# Editing an antibody against a PTS EIIB domain

A glutamate sits on a loop of the target, a PTS EIIB type-2 domain-containing protein from a Chloroflexota bacterium. In the starting antibody Fv, both chains reached it.

Target: MVTKRADEVKLVVFVCEAGMGSSLIGANQLKKRIKDAKLDVRVIHSPVNEIPAETDIVVAHEGLAARARKVAPSAVVLTFRNFMNNTASDQLLRSLIAGEQISADGQSS

Starting design: VH: EVQLVESGGGLVQPGGSLRLSCSASGFTFDDYAMHWVRQVPGKGLVWISFTSRGGGTTAYADSVRGRFIISRDNAKNTLYLEMNNLRGEDTAVYYCARRKLGLDDWGQGTLVTVSS VL: DIQLTQSPDSLAVSLGERATINCKSSQSLSVGNYEINFLNWYQQRPGQPPRLLIHWASYRASGVPDRFSGSGFGTDFTLTITSLQAEDVAIYYCQQTLQYPWTFGQGTKLEIK

The predicted pose of the binder on its target:
């Protein structure tokens, strides 16, 4: 089980595949929220097969989670089911602000 | 002050085994991923392996996969590299390094010589 | 595996002058809109372990003097040292962190002319 402390998180990757414009919107919203909270964390988007090896957190639709874990084995993969209600981003941001440990086990359905 | 001190290097015959240690101080050891990098004297740097902060994830260079085992004991603030079936090409100075933004902090290195 | 090729293999530069070291990657080290380039630079002075200079192509590590700068994107990267000092005599390495295994360039030796 991969876990990350909040203070070691430097790179968050949203998984965006072709035709998934909603994930780009979600990535930009999280980037703005992190900037507003004055956190030193970078947020980018990437297709699942191009997730960088140094990624700390992956935010991905649950249908891509297994592939994301294979490509980025050192990252915590946080999933969501519905692009209109991205609970992974909310949970990540709360953990980063609170200084809490991040793991996939901390996700609510 | 961050300190990383490698030990356990020495002379070993081909086919032999050796375990390197890297003792860490001056920071919270279990907050960071740790890496091994080696350097043949007079040559360039070669990445060997890493382990995640909890030890649950590892990766290896192809040249050492199946022969080298990275591990850590967070209670002892120590990183290990178990090296098995050693070959002449494994002769190098071995560095441990702490990952922050890149490989930010390095030890002084320990020399491993594989010679008949 | 991603190969990194540095040029030149060595160079000699007068004190106070500018040194330029190039690193070329066998594939792009950028993701998405070139927002991050996964390329680091290290300095290794004689008899010492390496020291991180630059991460993500252009961000100086803590304690690194302003005379060191990094630039480039995609496959082509440059380390620039202005106002060369005697303590800058070292071997310089680029490194990619996009894919495991992480790989280093072969190194560039910088000498005082």
């Amino acid at each position: 089980m991969v876990t990350k402390r909040a203070d070691e998180v430097k790179l968050v990757v949203f998984v965006c595949e072709a035709g998934m414009g909603s994930s780009l919107i979600g990535a930009n919203q999280l980037k703005k929220r992190i900037k507003d909270a004055k956190l030193d964390v970078r947020v980018i988007h990437s297709p699942v097969n191009e997730i960088p090896a140094e990624t700390d957190i992956v935010v991905a639709h649950e249908g891509l989670a297994a592939r994301a874990r294979k490509v980025a084995p050192s990252a915590v993969v946080l999933t969501f089911r519905n692009f209109m209600n991205n609970t992974a981003s909310d949970q990540l941001l709360r953990s980063l602000i609170a200084g809490e440990q991040i793991s996939a086990d901390g996700q609510s359905s | 002050e961050v300190q990383l001190v490698e030990s356990g290097g020495g002379l070993v015959q081909p086919g032999g085994s050796l375990r390197l240690s890297c003792s860490a101080s001056g920071f919270t050891f279990d907050d960071y991923a740790m890496h091994w990098v080696r350097q043949v004297p007079g040559k360039g740097l070669v990445w060997i392996s890493f382990t995640s902060r909890g030890g649950g994830t590892t990766a290896y260079a192809d040249s050492v996969r199946g022969r080298f085992i990275i591990s850590r004991d967070n209670a002892k603030n120590t990183l290990y590299l178990e090296m098995n079936n050693l070959r002449g090409e494994d002769t190098a100075v071995y560095y441990c390094a702490r990952r922050k933004l890149g490989l930010d902090d390095w030890g002084q290195g320990t020399l491993v010589t594989v010679s008949s | 595996d991603i190969q990194l090729t540095q040029s030149p293999d060595s160079l000699a530069v007068s004190l106070g002058e500018r040194a330029t070291i190039n690193c070329k990657s066998s594939q792009s080290l950028s993701v998405g809109n070139y927002e991050i380039n996964f390329l680091n630079w290290y300095q290794q002075r004689p008899g010492q372990p390496p020291r991180l200079l630059i991460h993500w192509a252009s961000y100086r590590a803590s304690g690194v003097p302003d005379r060191f700068s990094g630039s480039g994107f995609g496959t082509d990267f440059t380390l620039t040292i202005t106002s060369l000092q005697a303590e800058d005599v070292a071997i310089y390495y680029c490194q990619q962190t996009l894919q495991y295994p992480w790989t280093f360039g072969q190194g560039t030796k910088l000498e005082i002319k």

That glutamate is E54, with numbering sequential along each chain. All structures and outcomes here were computationally predicted rather than measured. Each design was compared with the parent sequence, the best one so far.

## 1. Light-chain position 102

The edit was W to Y at position 102, where the CDR-L3 tryptophan grazed target A53 and E54. With it, the complex was predicted to be less stable, and it was dropped. No reliable pose emerged. The large ring may support the loops around it.

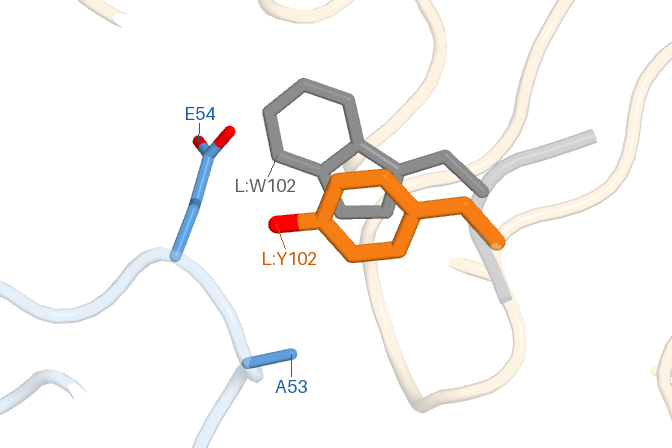
Light-chain W to Y at position 102 near target A53 and E54, with the old side chain gray, the new one orange and target residues blue. Dashes in these pictures mark polar contacts in a single prediction; a bond that most other predictions lack is treated as absent in the text.

## 2. Light-chain position 100

Nearby, Y to I at position 100 replaced a ring resting on target A53. The predicted effect on affinity was detrimental, so tyrosine stayed. The pose was again uncertain; a branched side chain may cover this loop less well than a flat ring.

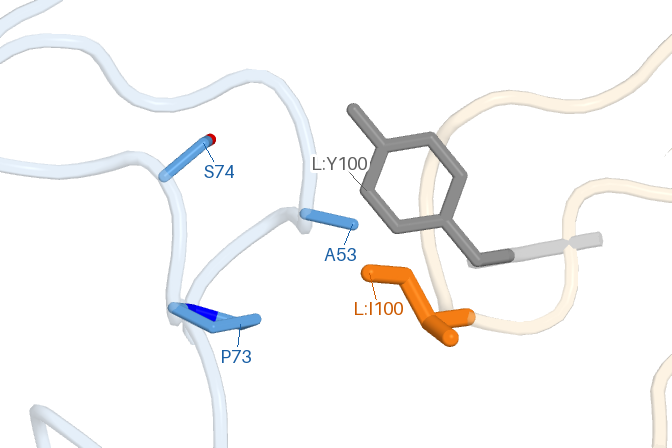
Light-chain Y to I at position 100, with target A53, P73 and S74.

## 3. Heavy-chain positions 57 and 99

This design combined T to V at position 57 with R to K at position 99. The CDR-H2 threonine lay against target P73 and hydrogen-bonded to its backbone, while the CDR-H3 arginine formed a salt bridge with target E54.

Together the edits boosted predicted binding, and both joined the parent sequence. Valine traded the hydrogen bond for packing across P73 and S74, and lysine kept the salt bridge. Neither can be credited alone.

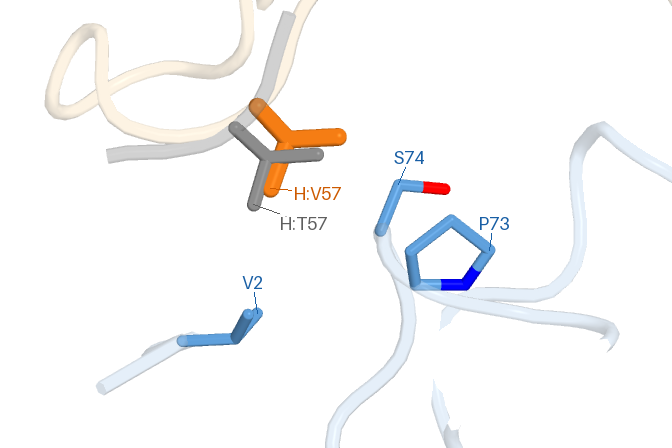
Heavy-chain T to V at position 57, with target V2, P73 and S74.

## 4. Light-chain position 99

In CDR-L3, Q to R at position 99 replaced a glutamine that only brushed target A53. The antibody became a tighter binder in the model, and the edit was kept. Arginine lay against target E50 and hydrogen-bonded to the backbone of E50 and I51. Its reach and hydrogen-bond donors probably suit this loop's carbonyls.

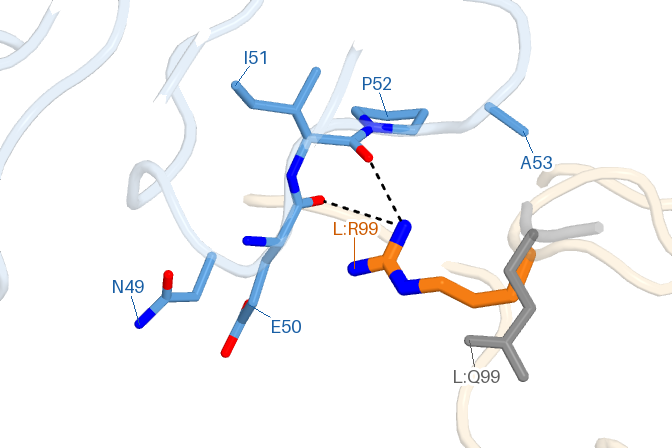
Light-chain Q to R at position 99, with target N49 through A53.

## 5. Light-chain position 36

I to A at position 36 shortened a CDR-L1 side chain that packed against R42 and I44 on a target strand. The bottom line was essentially unaffected predicted binding, so the parent sequence stood. Alanine touched only I44, but light-chain F38 now reached I44 too, perhaps compensating.

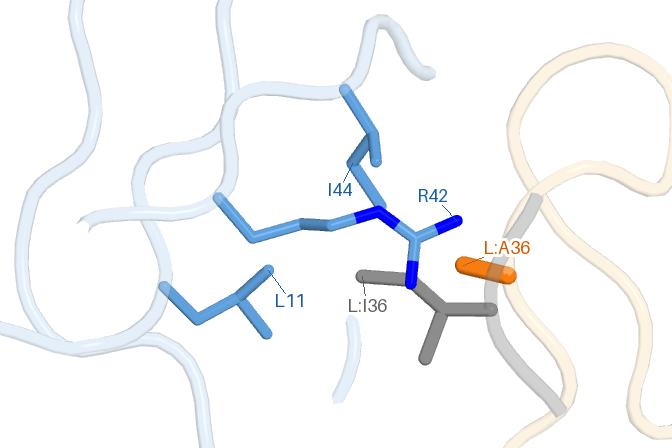
Light-chain I to A at position 36, with target L11, R42 and I44.

## 6. Light-chain position 99

R to M at position 99 replaced the arginine bonded to the backbone of target E50 and I51. The resulting complex was expected to be less stable, and arginine remained. Methionine merely skimmed target A53. It is long but cannot donate those hydrogen bonds, suggesting that length alone is insufficient.

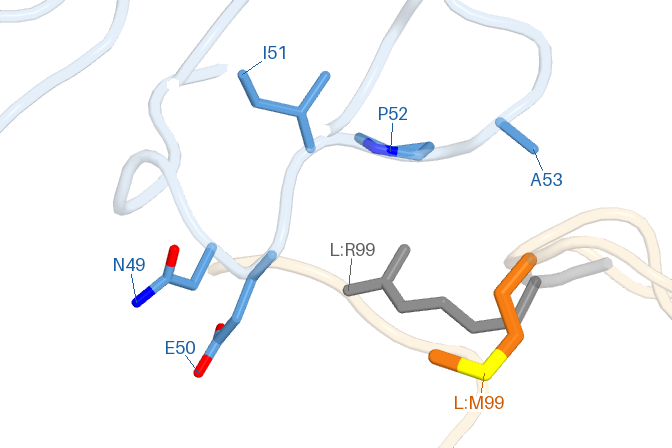
Light-chain R to M at position 99, with target N49 through A53.

## 7. Light-chain position 97

T to H at position 97 changed a CDR-L3 threonine that touched and hydrogen-bonded to target E54. The computed effect on affinity was strongly detrimental, and the edit was discarded. No trustworthy pose was found. The ring may be too bulky for the surroundings of E54.

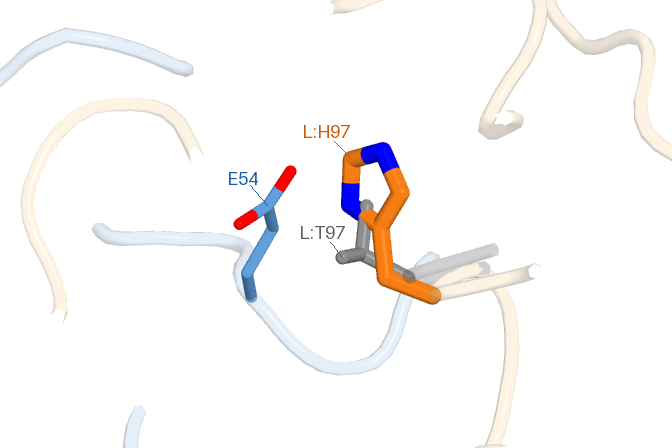
Light-chain T to H at position 97, with target E54.

## 8. Heavy-chain position 53 and light-chain position 99

Heavy-chain R to D at position 53 came with light-chain R to D at position 99. The first arginine bridged to target E8 and bonded to the T3 backbone, though it sat near the like-charged R5. The second held the backbone of target E50 and I51.

The pair sharply reduced predicted binding and was rejected. The pose was unresolved. Aspartates could be repelled by E8 and E50, but the blame cannot be divided.

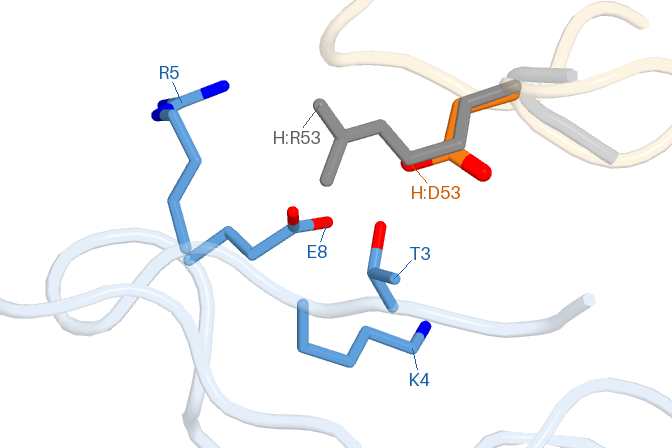
Heavy-chain R to D at position 53, laid onto the earlier design's pose, with target T3, K4, R5 and E8.

## 9. Light-chain position 36

I to L at position 36 reshaped the side chain lying on target R42 and I44. This gave a tighter predicted binder, which became the parent sequence. Leucine touched the same residues, while light-chain R99 gained a hydrogen bond to the backbone of target N49. Since alanine was tolerated, a subtle change in fit seems likelier than a need for bulk.

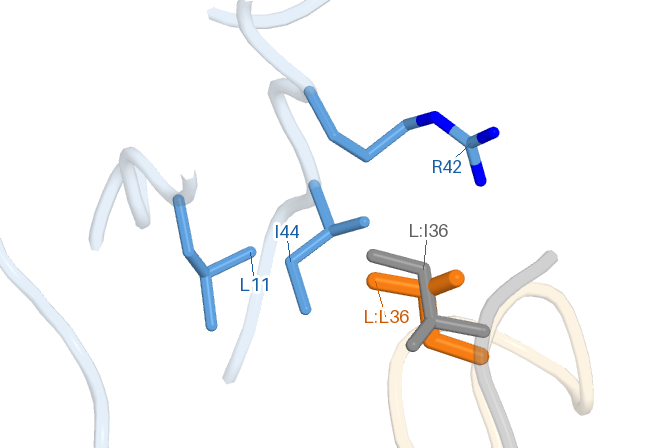
Light-chain I to L at position 36, with target L11, R42 and I44.

## 10. Light-chain position 97

T to R at position 97 replaced the threonine hydrogen-bonded to target E54. The verdict was far poorer predicted binding, and threonine stayed. Arginine did form a salt bridge with E54, but heavy-chain V57 lost contact with target S74. As with histidine, crowding may have outweighed any attraction.

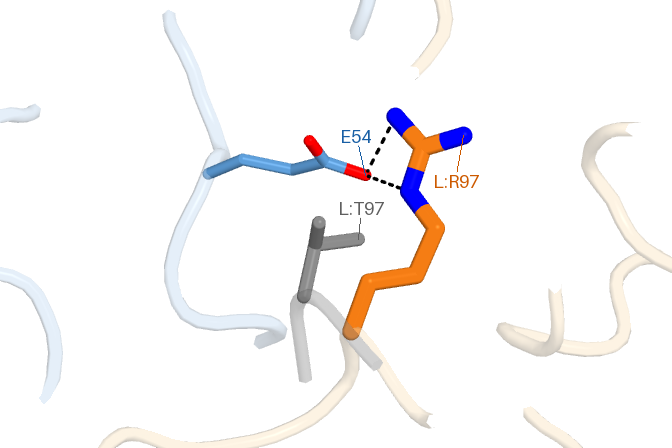
Light-chain T to R at position 97, with target E54.

## 11. Light-chain position 59

In CDR-L2, Y to H at position 59 changed a tyrosine hydrogen-bonded to target R42. The modelled complex was about as stable as before, and the edit was not adopted. Histidine hardly reached R42, but a backbone hydrogen bond appeared between light-chain G32 and target H45, possibly offsetting the loss.

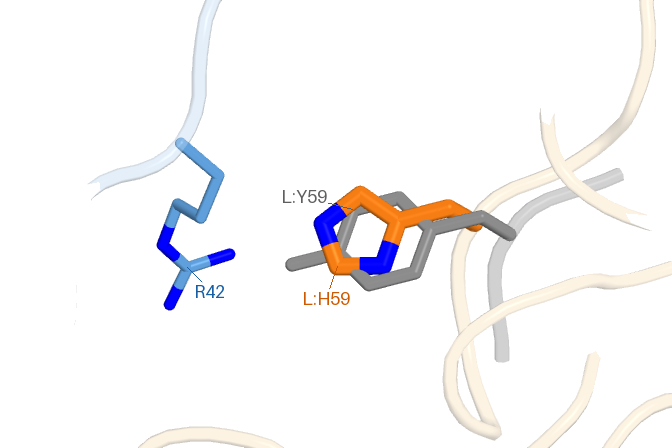
Light-chain Y to H at position 59, with target R42.

## 12. Light-chain position 98

L to K at position 98 altered a CDR-L3 residue that packed against target P52 and paired backbone to backbone with A53. No real effect on affinity was expected, so leucine stayed. Lysine kept the backbone bond and swapped the packing for a salt bridge with target E50, apparently an even trade.

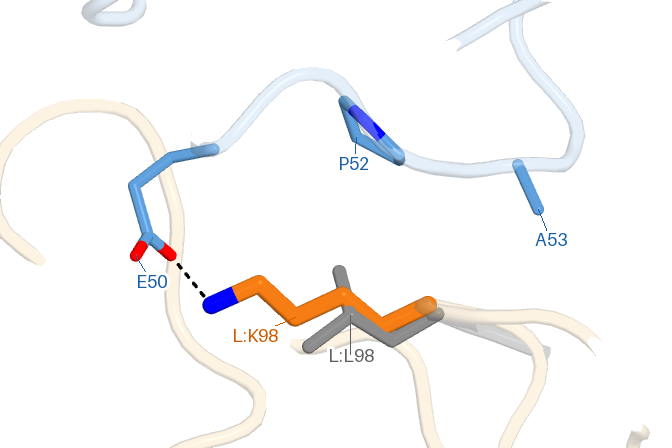
Light-chain L to K at position 98, with target E50, P52 and A53.

## 13. Light-chain position 97

T to N at position 97 offered a different polar partner in place of threonine's hydrogen bond to target E54. It reduced predicted binding and was dropped. Asparagine kept the bond, so bonding alone was not enough. All three replacements were larger than threonine, which suggests limited room.

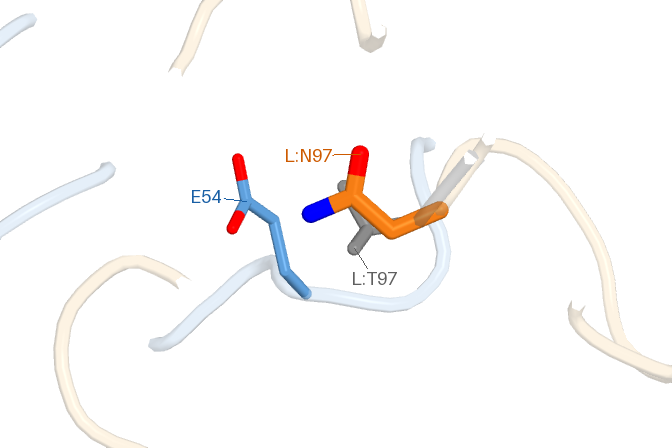
Light-chain T to N at position 97, with target E54.

## 14. Light-chain position 32

G to K at position 32 added a side chain where CDR-L1 lightly touched target H45. The antibody became a weaker binder in the model, and glycine was retained. Lysine made only glancing contact with target E50. The loop may need glycine's flexibility to approach the H45 strand.

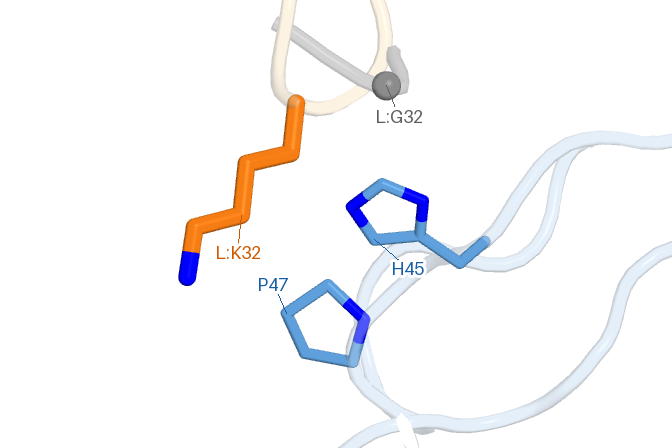
Light-chain G to K at position 32, with target H45 and P47.

## 15. Heavy-chain position 52

S to N at position 52 changed a CDR-H2 serine with no consistent target contact. The upshot was improved predicted binding, and the edit entered the parent sequence. Asparagine only grazed target V2, which explains little. Heavy-chain K99 and light-chain W102 both gained packing against target E54, so the benefit may be indirect.

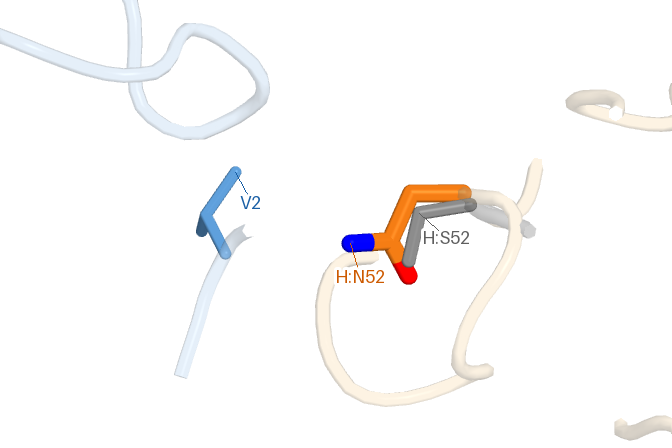
Heavy-chain S to N at position 52, with target V2.

## 16. Heavy-chain position 99

K to T at position 99 replaced the lysine that lay against target E54 and formed a salt bridge with it. The complex was predicted to be much less stable, so lysine stayed. Threonine made no lasting contact, and light-chain T97 and W102 stopped packing against E54. A long, positive side chain probably holds this cluster together.

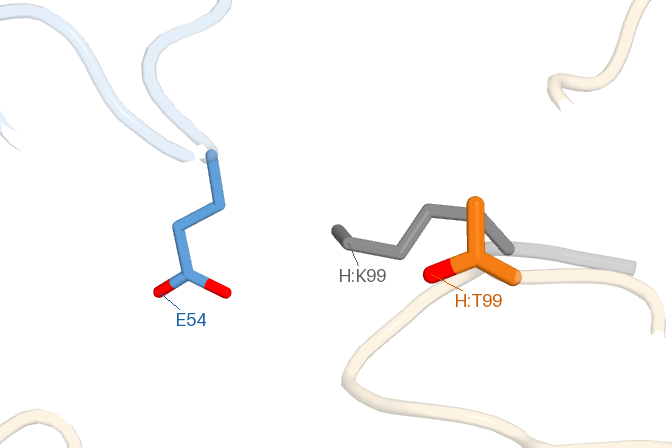
Heavy-chain K to T at position 99, with target E54.

## 17. Heavy-chain position 57

V to E at position 57 put a charge where valine covered target P73 and S74. The expected effect on affinity was severely detrimental, and the edit was rejected. Glutamate packed only against P73, and light-chain T97 and W102 lost their packing on target E54. This uncharged patch likely cannot repay the cost of pulling a carboxylate from water.

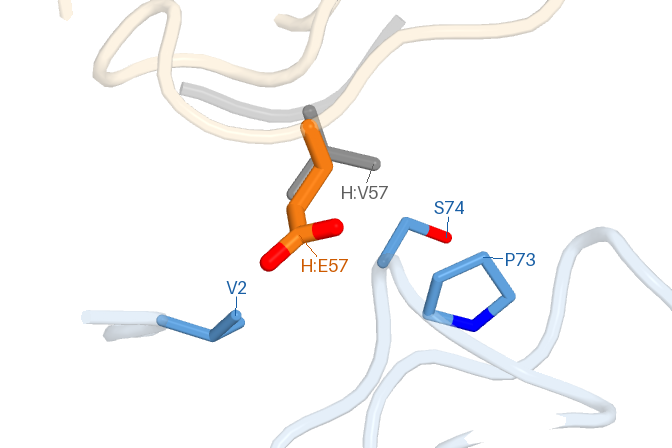
Heavy-chain V to E at position 57, with target V2, P73 and S74.

## 18. Light-chain position 35

E to K at position 35 reversed the charge of a CDR-L1 residue that bridged to K31 on a target helix and touched I44. This reduced predicted binding, so glutamate stayed. Lysine lost both contacts and just brushed target R42, plausibly because K31 and R42 are both positive.

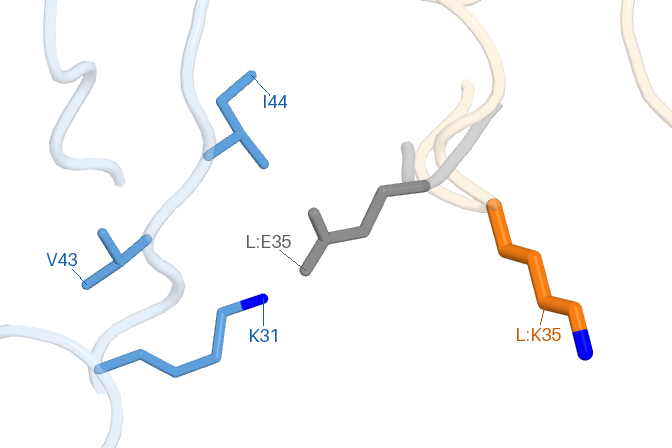
Light-chain E to K at position 35, with target K31, V43 and I44.

## What this target wants

The best sequence was design 15, with a confidently modelled interface and far better predicted binding than the start. It carried heavy-chain S to N at position 52, T to V at 57 and R to K at 99, plus light-chain I to L at 36 and Q to R at 99.

Final design: VH: EVQLVESGGGLVQPGGSLRLSCSASGFTFDDYAMHWVRQVPGKGLVWISFTNRGGGVTAYADSVRGRFIISRDNAKNTLYLEMNNLRGEDTAVYYCARKKLGLDDWGQGTLVTVSS VL: DIQLTQSPDSLAVSLGERATINCKSSQSLSVGNYELNFLNWYQQRPGQPPRLLIHWASYRASGVPDRFSGSGFGTDFTLTITSLQAEDVAIYYCQQTLRYPWTFGQGTKLEIK

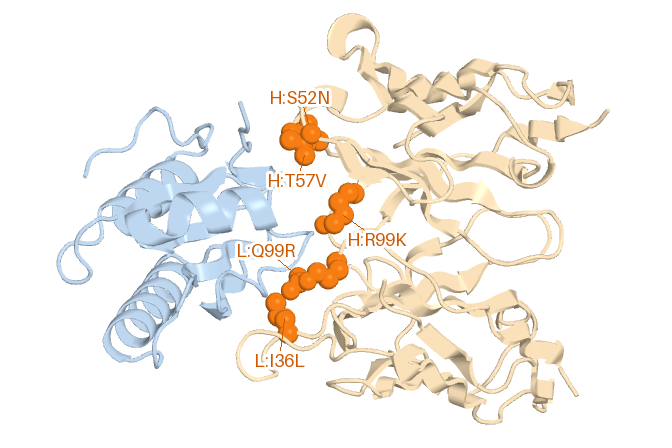
The whole final complex, with the target pale blue, the binder pale orange and side chains that differ from the start as orange spheres.

Around target E54, the predictions favor a long, positive side chain at heavy-chain 99, a small threonine at light-chain 97, and aromatic rings at light-chain 100 and 102, specifically tyrosine and tryptophan. Light-chain R99 supplies hydrogen bonds to the target backbone from N49 to I51.

Farther out, they favor leucine at light-chain 36 against target R42 and I44, an acid at light-chain 35 facing target K31, and glycine at light-chain 32. On the heavy chain, they favor asparagine at 52 and a small, uncharged residue at 57 over target P73 and S74. Light-chain 59 and 98 appear more forgiving.

They argue against enlarging light-chain 97, removing the positive charge at either chain's position 99, putting an acid at heavy-chain 57, or turning light-chain 35 positive. Even a new salt bridge to E54 did not guarantee better predicted binding.